# A nanobody against NADPH-dependent 7-cyano-7-deazaguanine reductase

The starting design is a 119-residue nanobody that sits across strands and neighbouring helices of its target, NADPH-dependent 7-cyano-7-deazaguanine reductase from Campylobacter jejuni subsp. doylei. All structures and binding effects here are computed, not measured.

Target sequence: MRYGEKEIKEFDVENMEIWPNDAKNDYIIKITLPEFMCCCPRSGYPDFATIYLEYMPDKFVIELKAIKLYINTFMYRNVSHEASINEIYNTLKDKLKPKWIKVVGDFNPRGNVHTVIECRSDMVVP

Starting binder: QGQLVESGGGLVQPGGSLRLSCADAGSKFKYPMMAWYRQAPGKERELVARIILGGFEYYADFVKGRFTISRDNAKSTLYLQMNSLKPEDTAMYYCARFARPGRRQEEYWGQGTRVTVSA

The two are predicted to dock like this:
């Protein structure tokens, strides 16, 4: 796998490629992105995570190269765990307009702290 | 495997230059991030510069314009060119690399090389 500096620099969220969903049945798409990275705003240390994306498409499905490129744009970003996952959630929710969507960031433990951030469009308050 | 060895430190007068090197023996040079950190006595270690796969560079505010980070993939070596050195740059300088083999997160640090800037 090769990261092209040009492709990441030229990536534009407004032009993220999506395709029509022509399926007649409701179904769930599950995508695991195990190589997420962003940088701590305070220390500059990298924060590594696995992103779990799940959604029930309405009119659109995301193209796999597009989601890979989008996630890679975070690798040089100074952004907190919470901010990065919420940004990804909001961006994908707005772009795909799915029937529902869930984004989970499962961050590698640091200092004996393990953080998992979960954003859901179908959250039910107990 | 994965041992980092810094060199190039020393004593230099204000306004002088040094080039730090960090050899990454036995490493595939594919890590997402390598960086230079520094630590002065009694102070916390702080980021000086980092370089991420693809050549994206970042510099701490205090070193902008004076230092340049670079990477030679053929030699598996990270460099820090330090120009216009000031007494405030006196510190132990550390090379670091950060990787995620599988689900484990790994960080490796060298032993450091000392930079002293004094008249």
């Amino acid at each position: 796998m090769r990261y092209g500096e040009k492709e990441i620099k030229e990536f534009d969220v407004e032009n993220m490629e999506i395709w029509p969903n022509d399926a007649k049945n409701d179904y769930i798409i599950k995508i695991t992105l195990p190589e997420f990275m962003c940088c701590c705003p305070r220390s500059g240390y990298p924060d590594f995570a696995t992103i779990y994306l799940e959604y029930m498409p309405d009119k659109f499905v995301i193209e796999l190269k597009a989601i890979k490129l989008y996630i890679n744009t975070f690798m040089y970003r100074n952004v907190s765990h919470e901010a990065s996952i919420n940004e990804i959630y909001n961006t994908l929710k707005d772009k795909l307009k799915p029937k529902w969507i869930k984004v989970v960031g499962d961050f590698n433990p640091r200092g004996n702290v393990h953080t998992v951030i979960e954003c859901r469009s179908d959250m039910v308050v107990p | 495997q994965g041992q980092l060895v810094e060199s190039g430190g020393g004593l230099v007068q204000p306004g002088g230059s040094l080039r730090l090197s960090c050899a990454d023996a036995g490493s595939k040079f594919k890590y997402p991030m390598m960086a230079w950190y520094r630590q002065a006595p009694g102070k916390e270690r702080e980021l000086v510069a980092r370089i991420i796969l693809g050549g994206f560079e970042y510099y701490a505010d205090f070193v902008k314009g004076r230092f340049t980070i670079s990477r030679d993939n053929a030699k598996s070596t990270l460099y820090l060119q330090m120009n216009s050195l000031k007494p405030e740059d006196t510190a132990m300088y550390y090379c670091a690399r950060f990787a995620r083999p599988g689900r484990r997160q790994e960080e490796y640090w060298g032993q450091g090389t000392r930079v002293t800037v004094s008249a």

Numbering runs sequentially along each chain, without an antibody scheme. In CDR1, the first binding loop, Pro32 rests on target Met37 and Phe48, and Met33 on target Pro46. In CDR2, Arg50 hydrogen-bonds to target Asn78, Ile52 meets target Met37, Met75 and Tyr76, and Phe56 lies against the target's N-terminal helix. In CDR3, Phe98, Arg100 and Gln105 gather around target Phe48. Framework residues Tyr37 and Trp109 contact target Tyr45.

Each candidate changes the baseline, the best binder so far, and is compared with it.

## The loops around target Phe48 and Tyr76

What follows from glutamate in place of Pro32, serine in place of Arg100 and glycine in place of Arg103?

Prediction: The candidate scores about level with the baseline, which stays. Glu32 keeps target Phe48 but loses Met37. Ser100 gives up arginine's hydrogen bonds to target Pro34, Ala49 and Thr50, while it and the Gly103 backbone bond to target Asn108, perhaps compensating.

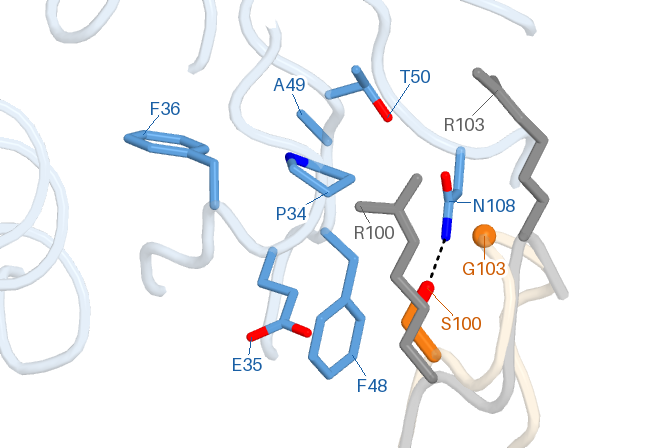
Serine in place of Arg100 and glycine in place of Arg103, with old side chains gray, new ones orange and target residues, including Phe48 and Asn108, blue. Each close-up shows one of several predicted models, with close polar atoms joined by dashes; the discussion ignores those that don't recur across predictions.

How about leucine in place of both Gly54 and Ala99, with asparagine in place of Arg100?

Prediction: The effect is roughly neutral, and nothing is kept. Both leucines only graze the target. Asn100 stays on target Phe48 and, like serine, trades arginine's hydrogen bonding for a link to target Asn108.

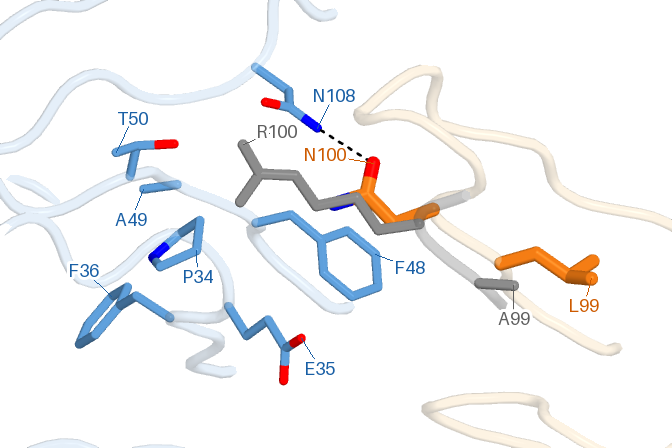
Asparagine in place of Arg100 and leucine in place of Ala99, with target Phe48 and Asn108.

What happens with tyrosine in place of both Pro32 and Phe56, and histidine in place of Gly54?

Prediction: This scores below the baseline. All three changes add bulk, which may crowd the interface, but the complex is too uncertain to show a cause.

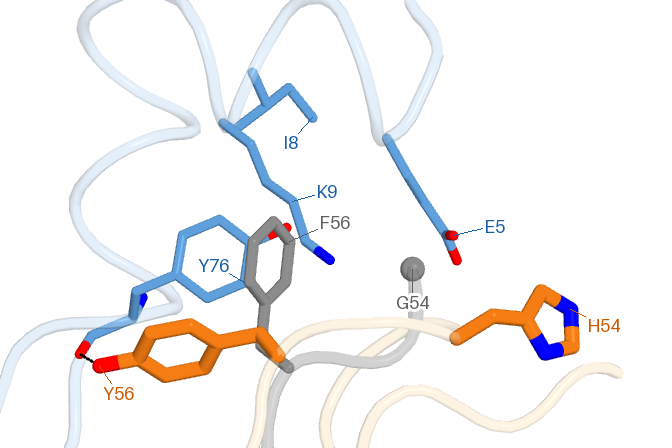
Tyrosine in place of Phe56 and histidine in place of Gly54, with target Glu5, Ile8 and Tyr76.

How does the binder fare with phenylalanine in place of Arg50, asparagine in place of Arg100 and tyrosine in place of Arg103?

Prediction: It scores far below the baseline and cannot be placed reliably. Asn100 is tolerated in an earlier candidate, so suspicion falls on the other changes. Phenylalanine, for one, cannot reproduce Arg50's hydrogen bond to target Asn78.

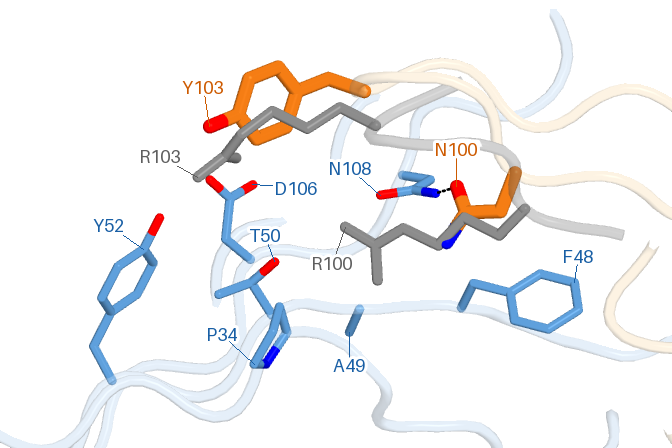
Asparagine in place of Arg100 and tyrosine in place of Arg103, with target Phe48, Thr50 and Asn108.

What comes of glycine in place of Arg103 and threonine in place of Gln105?

Prediction: The predicted effect is positive, and both changes enter the baseline. Gly103 removes a long side chain that hardly engages the target. Thr105 loses glutamine's bond to the target Pro46 backbone, but keeps Phe48 and hydrogen-bonds to Asn108. A methyl and a hydroxyl plausibly suit this pairing of aromatic ring and amide, though neither change is tested alone.

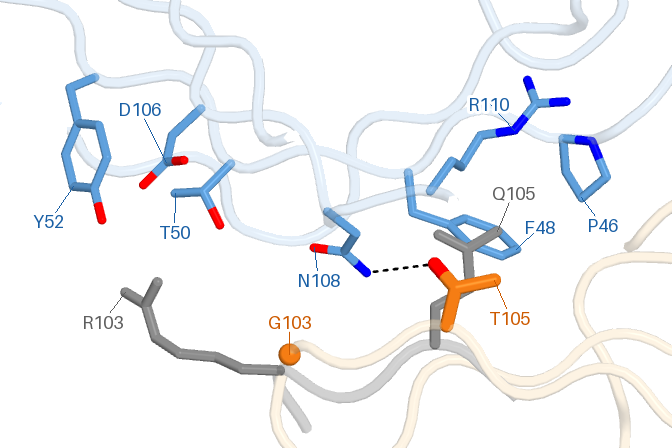
Threonine in place of Gln105 and glycine in place of Arg103, with target Pro46, Phe48 and Asn108.

## Around target Glu35, Met37 and Met75

What is the effect of arginine in place of Leu53 and leucine in place of Ala99?

Prediction: The pair scores below the baseline. Arg53 only brushes target Glu35 and Met75, so its charge may lack a proper partner, and Leu99 adds little contact. Binder Met33, Phe56 and Phe98 lose their packing against target Met37, Met75 and Phe48, respectively.

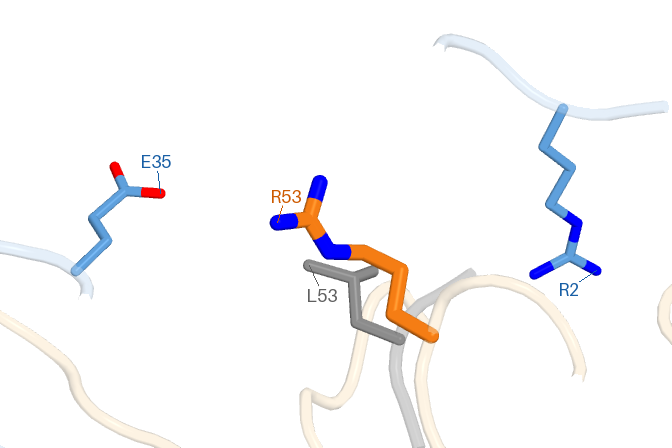
Arginine in place of Leu53, with target Arg2 and Glu35.

What about tyrosine in place of Gly54 and leucine in place of Thr105?

Prediction: The predicted effect is negative. Tyr54 spreads over the target's N-terminal region and Met75, but Leu105 cannot keep the hydrogen bond to target Asn108, and binder Arg100 loses target Glu35. The added packing apparently fails to repay the lost polar contacts.

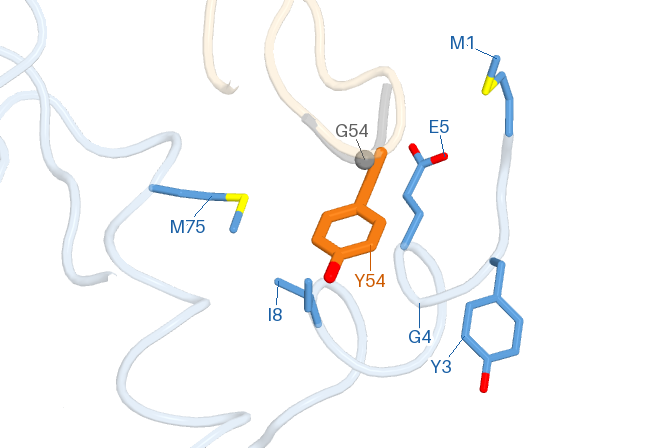
Tyrosine in place of Gly54, with target Tyr3, Glu5, Ile8 and Met75.

How do leucine in place of Met33, valine in place of Ile52 and serine in place of Gly103 compare?

Prediction: Together they score below the baseline. Leu33 and Val52 retain the old partners, and Val52 even adds target Tyr76, so their contacts do not explain the drop. Elsewhere, binder Phe56 leaves target Met75 and binder Arg100 leaves target Glu35.

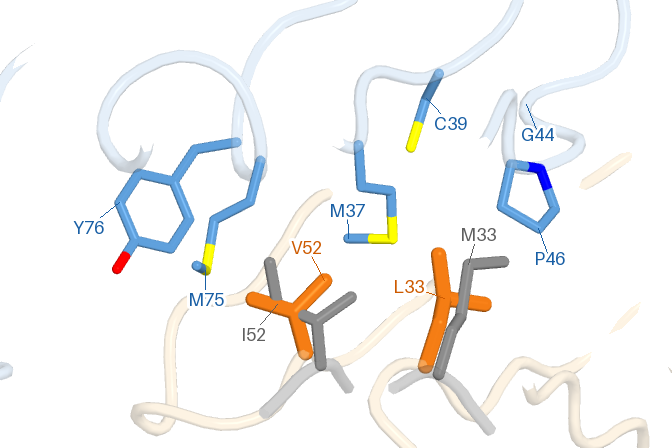
Valine in place of Ile52 and leucine in place of Met33, with target Met37, Pro46 and Met75.

What results from glutamate in place of Pro32, arginine in place of Leu53 and leucine in place of Ala99?

Prediction: This candidate scores above the baseline and replaces it. Arg53 forms a salt bridge with target Glu35, which leucine cannot offer, while Glu32 rests on target Phe48 as proline does. Only Glu32 separates this candidate from the earlier Arg53 and Leu99 pair, so it makes the difference in this setting. Releasing proline's backbone constraint may let the loops settle where the bridge can form.

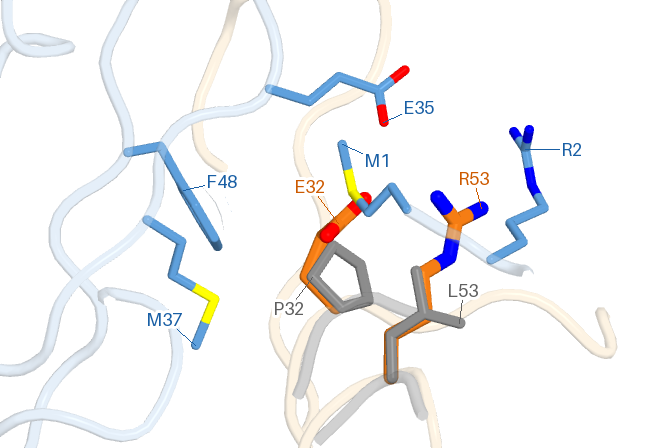
Arginine in place of Leu53 and glutamate in place of Pro32, with target Glu35, Met37 and Phe48.

Where do threonine in place of Lys28, leucine in place of Gly54 and serine in place of Arg100 leave the design?

Prediction: It scores about the same, so the baseline stands. Leu54 gains packing against target Tyr3, Ile8 and Met75, whereas Ser100 loses the bonds to the target backbone from Pro34 to Phe36. These may cancel. Position 28 makes no lasting contact either way.

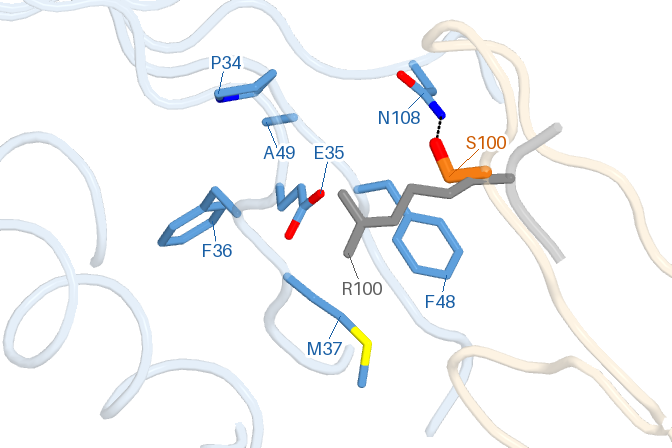
Serine in place of Arg100, with target Pro34, Glu35, Phe36 and Asn108.

And valine in place of Ile52, leucine in place of Arg53 and serine in place of Arg100?

Prediction: Here the predicted effect is negative. Val52 loses target Tyr76. Removing both arginines also strips target Glu35 of its salt bridge and backbone hydrogen bond, and Ser100's new bond to target Asn108 seems insufficient in exchange.

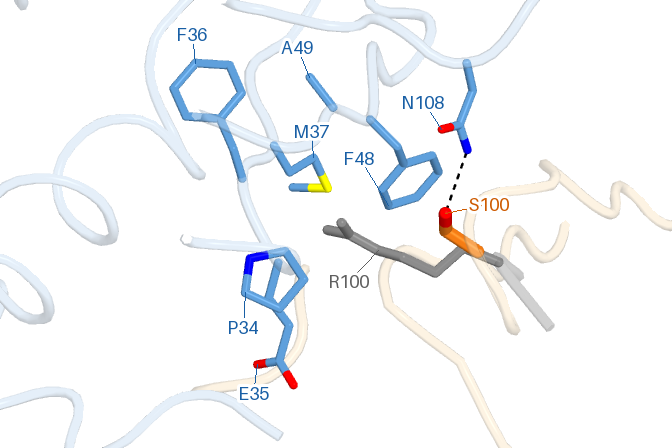
Serine in place of Arg100, with target Glu35, Phe48 and Asn108.

What follows from phenylalanine in place of Arg50, tyrosine in place of Gly55 and glutamine in place of Phe56?

Prediction: The candidate scores far below the baseline, with no dependable model of the complex. It removes both the arginine that bonds to target Asn78 and the ring covering target Ile8, Met75 and Tyr76. Either loss could matter, as could the bulk of Tyr55.

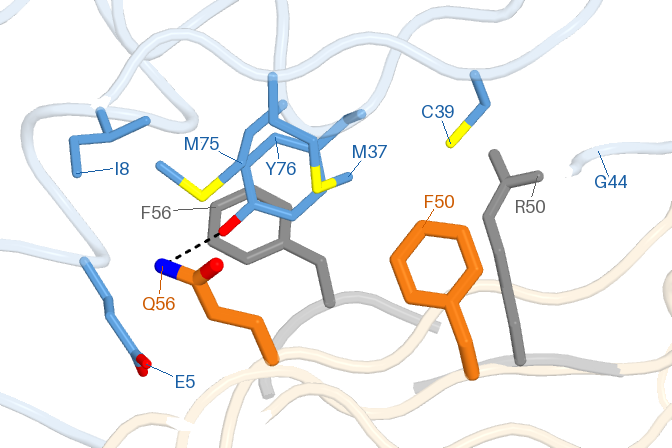
Glutamine in place of Phe56 and phenylalanine in place of Arg50, with target Ile8, Cys39 and Tyr76.

What happens with just valine in place of Ile52 and leucine in place of Arg53?

Prediction: This scores slightly below the baseline. The contact with target Tyr76 and the bridge to target Glu35 disappear again. The drop is milder than when Ser100 accompanies the same pair, suggesting that Arg100 is worth keeping.

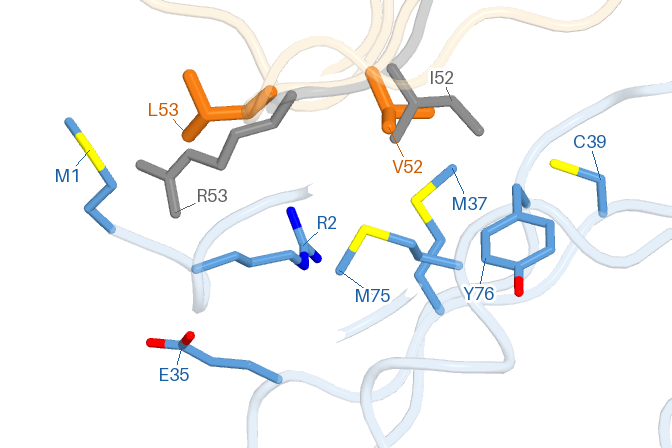
Valine in place of Ile52 and leucine in place of Arg53, with target Glu35, Met75 and Tyr76.

## The central strands and the rim

How does the design respond to valine in place of Met33 and serine in place of Thr105?

Prediction: The predicted effect is probably negative. Val33 still meets target Met37 and Pro46. Ser105 holds the bond to target Asn108 but loses Phe48, consistent with threonine's methyl supplying that packing. Binder Arg50 also loses its bond to target Asn78.

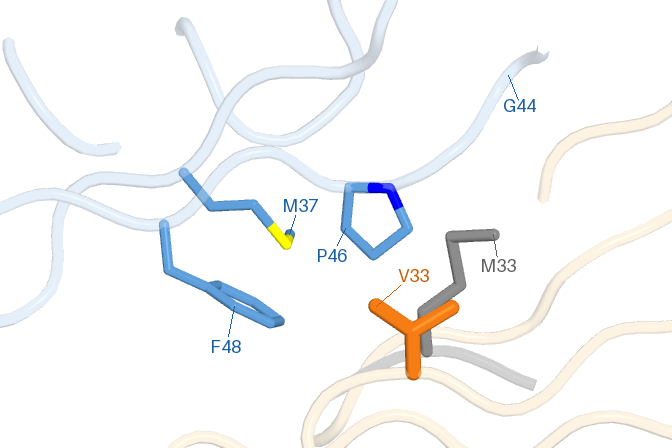
Valine in place of Met33, with target Met37 and Pro46.

What comes of valine in place of Ile52 and leucine in place of both Phe98 and Arg100?

Prediction: The predicted effect is strongly negative, and the binder's placement is uncertain. Leucine offers neither Phe98's flat ring against target Pro46 and Phe48 nor Arg100's hydrogen-bond donors, but the blame cannot be divided among the changes.

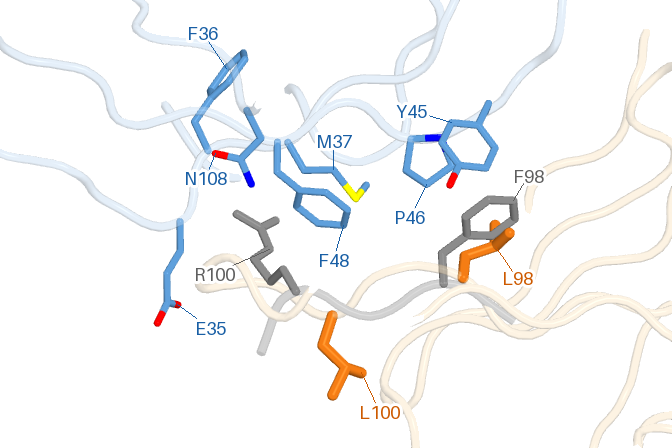
Leucine in place of both Arg100 and Phe98, with target Glu35, Pro46 and Phe48.

What about serine in place of Phe29, leucine in place of Gly54 and lysine in place of Pro101?

Prediction: The candidate scores above the baseline, and all three changes carry forward. Leu54 makes nonpolar contact with target Met75, where glycine merely skims target Glu5. Positions 29 and 101 have no stable target contact before or after, but might affect loop shape. Leu54 is a plausible contributor, although it is never isolated and both earlier candidates containing it, which also lack Arg100, score level.

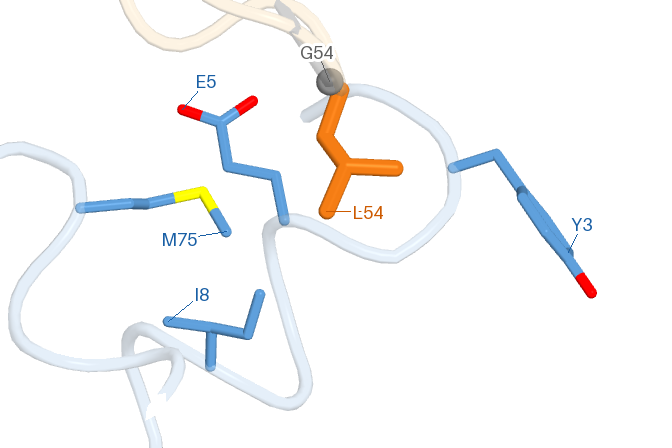
Leucine in place of Gly54, with target Tyr3, Glu5, Ile8 and Met75.

How do valine in place of Ile52 and glutamine in place of both Gly55 and Thr105 fare?

Prediction: They score far below the baseline. Val52 loses target Met75 and Tyr76, and binder Leu54 also leaves Met75. Gln105 swaps the bond to target Asn108 for one to the Pro46 backbone. Gln55 gains target Met1, Glu5 and Lys9, possibly drawing CDR2 off its nonpolar patch.

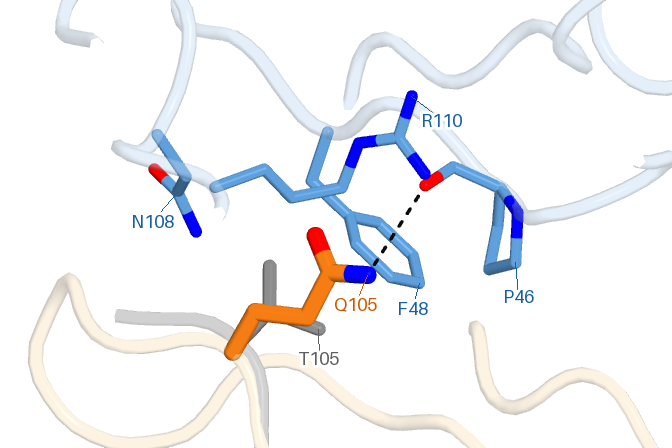
Glutamine in place of Thr105, with target Pro46, Phe48, Asn108 and Arg110.

What is the effect of isoleucine in place of Lys30, asparagine in place of Glu32 and threonine in place of Glu57?

Prediction: It is about neutral, and the baseline is retained. Positions 30 and 57 form no persistent contacts. Asn32 sits on target Phe48 as glutamate does, suggesting that a negative charge is not essential there.

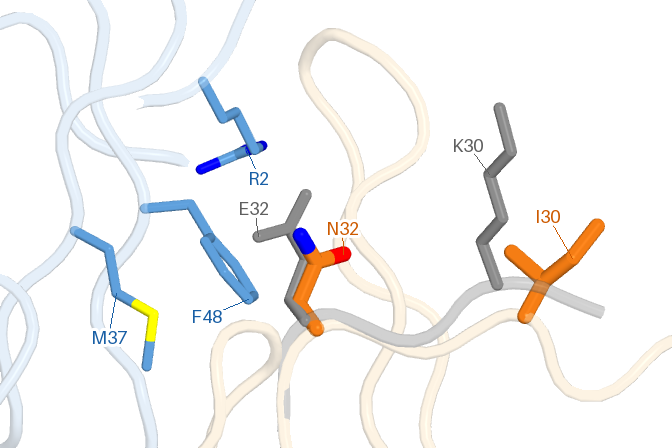
Asparagine in place of Glu32 and isoleucine in place of Lys30, with target Arg2, Met37 and Phe48.

What results from valine in place of Ile52, serine in place of Arg100 and glutamate in place of Arg104?

Prediction: This combination scores below the baseline. Val52 loses target Tyr76, and Ser100 exchanges the target backbone from Pro34 to Phe36 for Asn108. Glu104 touches target Pro109 but lacks the bond from Arg104's backbone to target Asn108. Any of these losses may contribute.

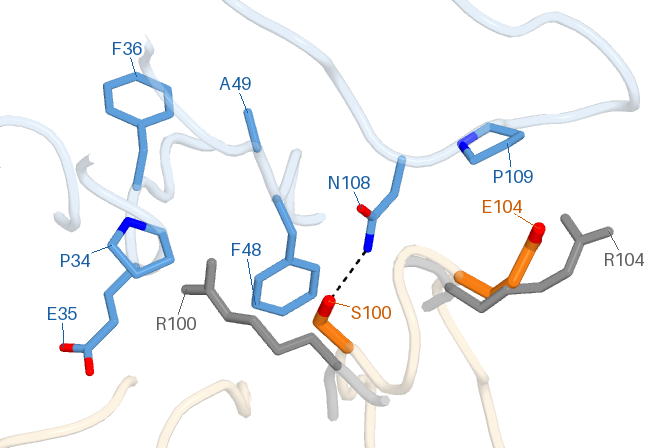
Serine in place of Arg100 and glutamate in place of Arg104, with target Glu35, Asn108 and Pro109.

## The whole interface

The best design scores far above the start, and its predicted interface is moderately confident. It carries Ser29, Glu32, Arg53, Leu54, Leu99, Lys101, Gly103 and Thr105.

Final binder: QGQLVESGGGLVQPGGSLRLSCADAGSKSKYEMMAWYRQAPGKERELVARIIRLGFEYYADFVKGRFTISRDNAKSTLYLQMNSLKPEDTAMYYCARFLRKGGRTEEYWGQGTRVTVSA

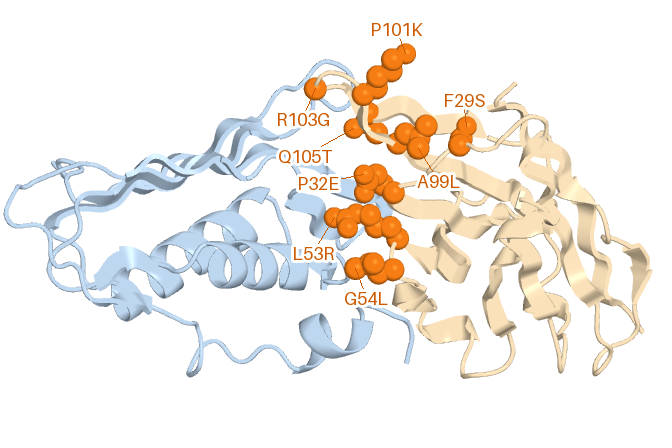
The final complex, with the target pale blue, the binder pale orange and side chains that differ from the start as orange spheres.

The predictions favor nonpolar cover over two target patches. On the strands, binder Met33 and Phe98 cover target Met37, Pro46 and Phe48, with framework Tyr37 and Trp109 against target Tyr45. Around target Met75 and Tyr76, they favor isoleucine at binder position 52, leucine at 54 and phenylalanine at 56.

Beside these patches, they favor polar side chains that reach specific partners: binder Arg50 for target Asn78, Arg100 for the target backbone from Pro34 to Phe36, and Arg53 for target Glu35, provided binder Pro32 is replaced, as by glutamate. At binder position 105, threonine is the only residue tried that both packs against target Phe48 and hydrogen-bonds to Asn108.

The predictions disfavor valine at binder position 52, phenylalanine at 50, large residues at 55, and the tested replacements of Met33, Phe56, Phe98 and Thr105. Each of these cautions rests on changes made in combination. Extra contact with the target's N-terminal rim is not expected to help when it costs the central packing or hydrogen bonds.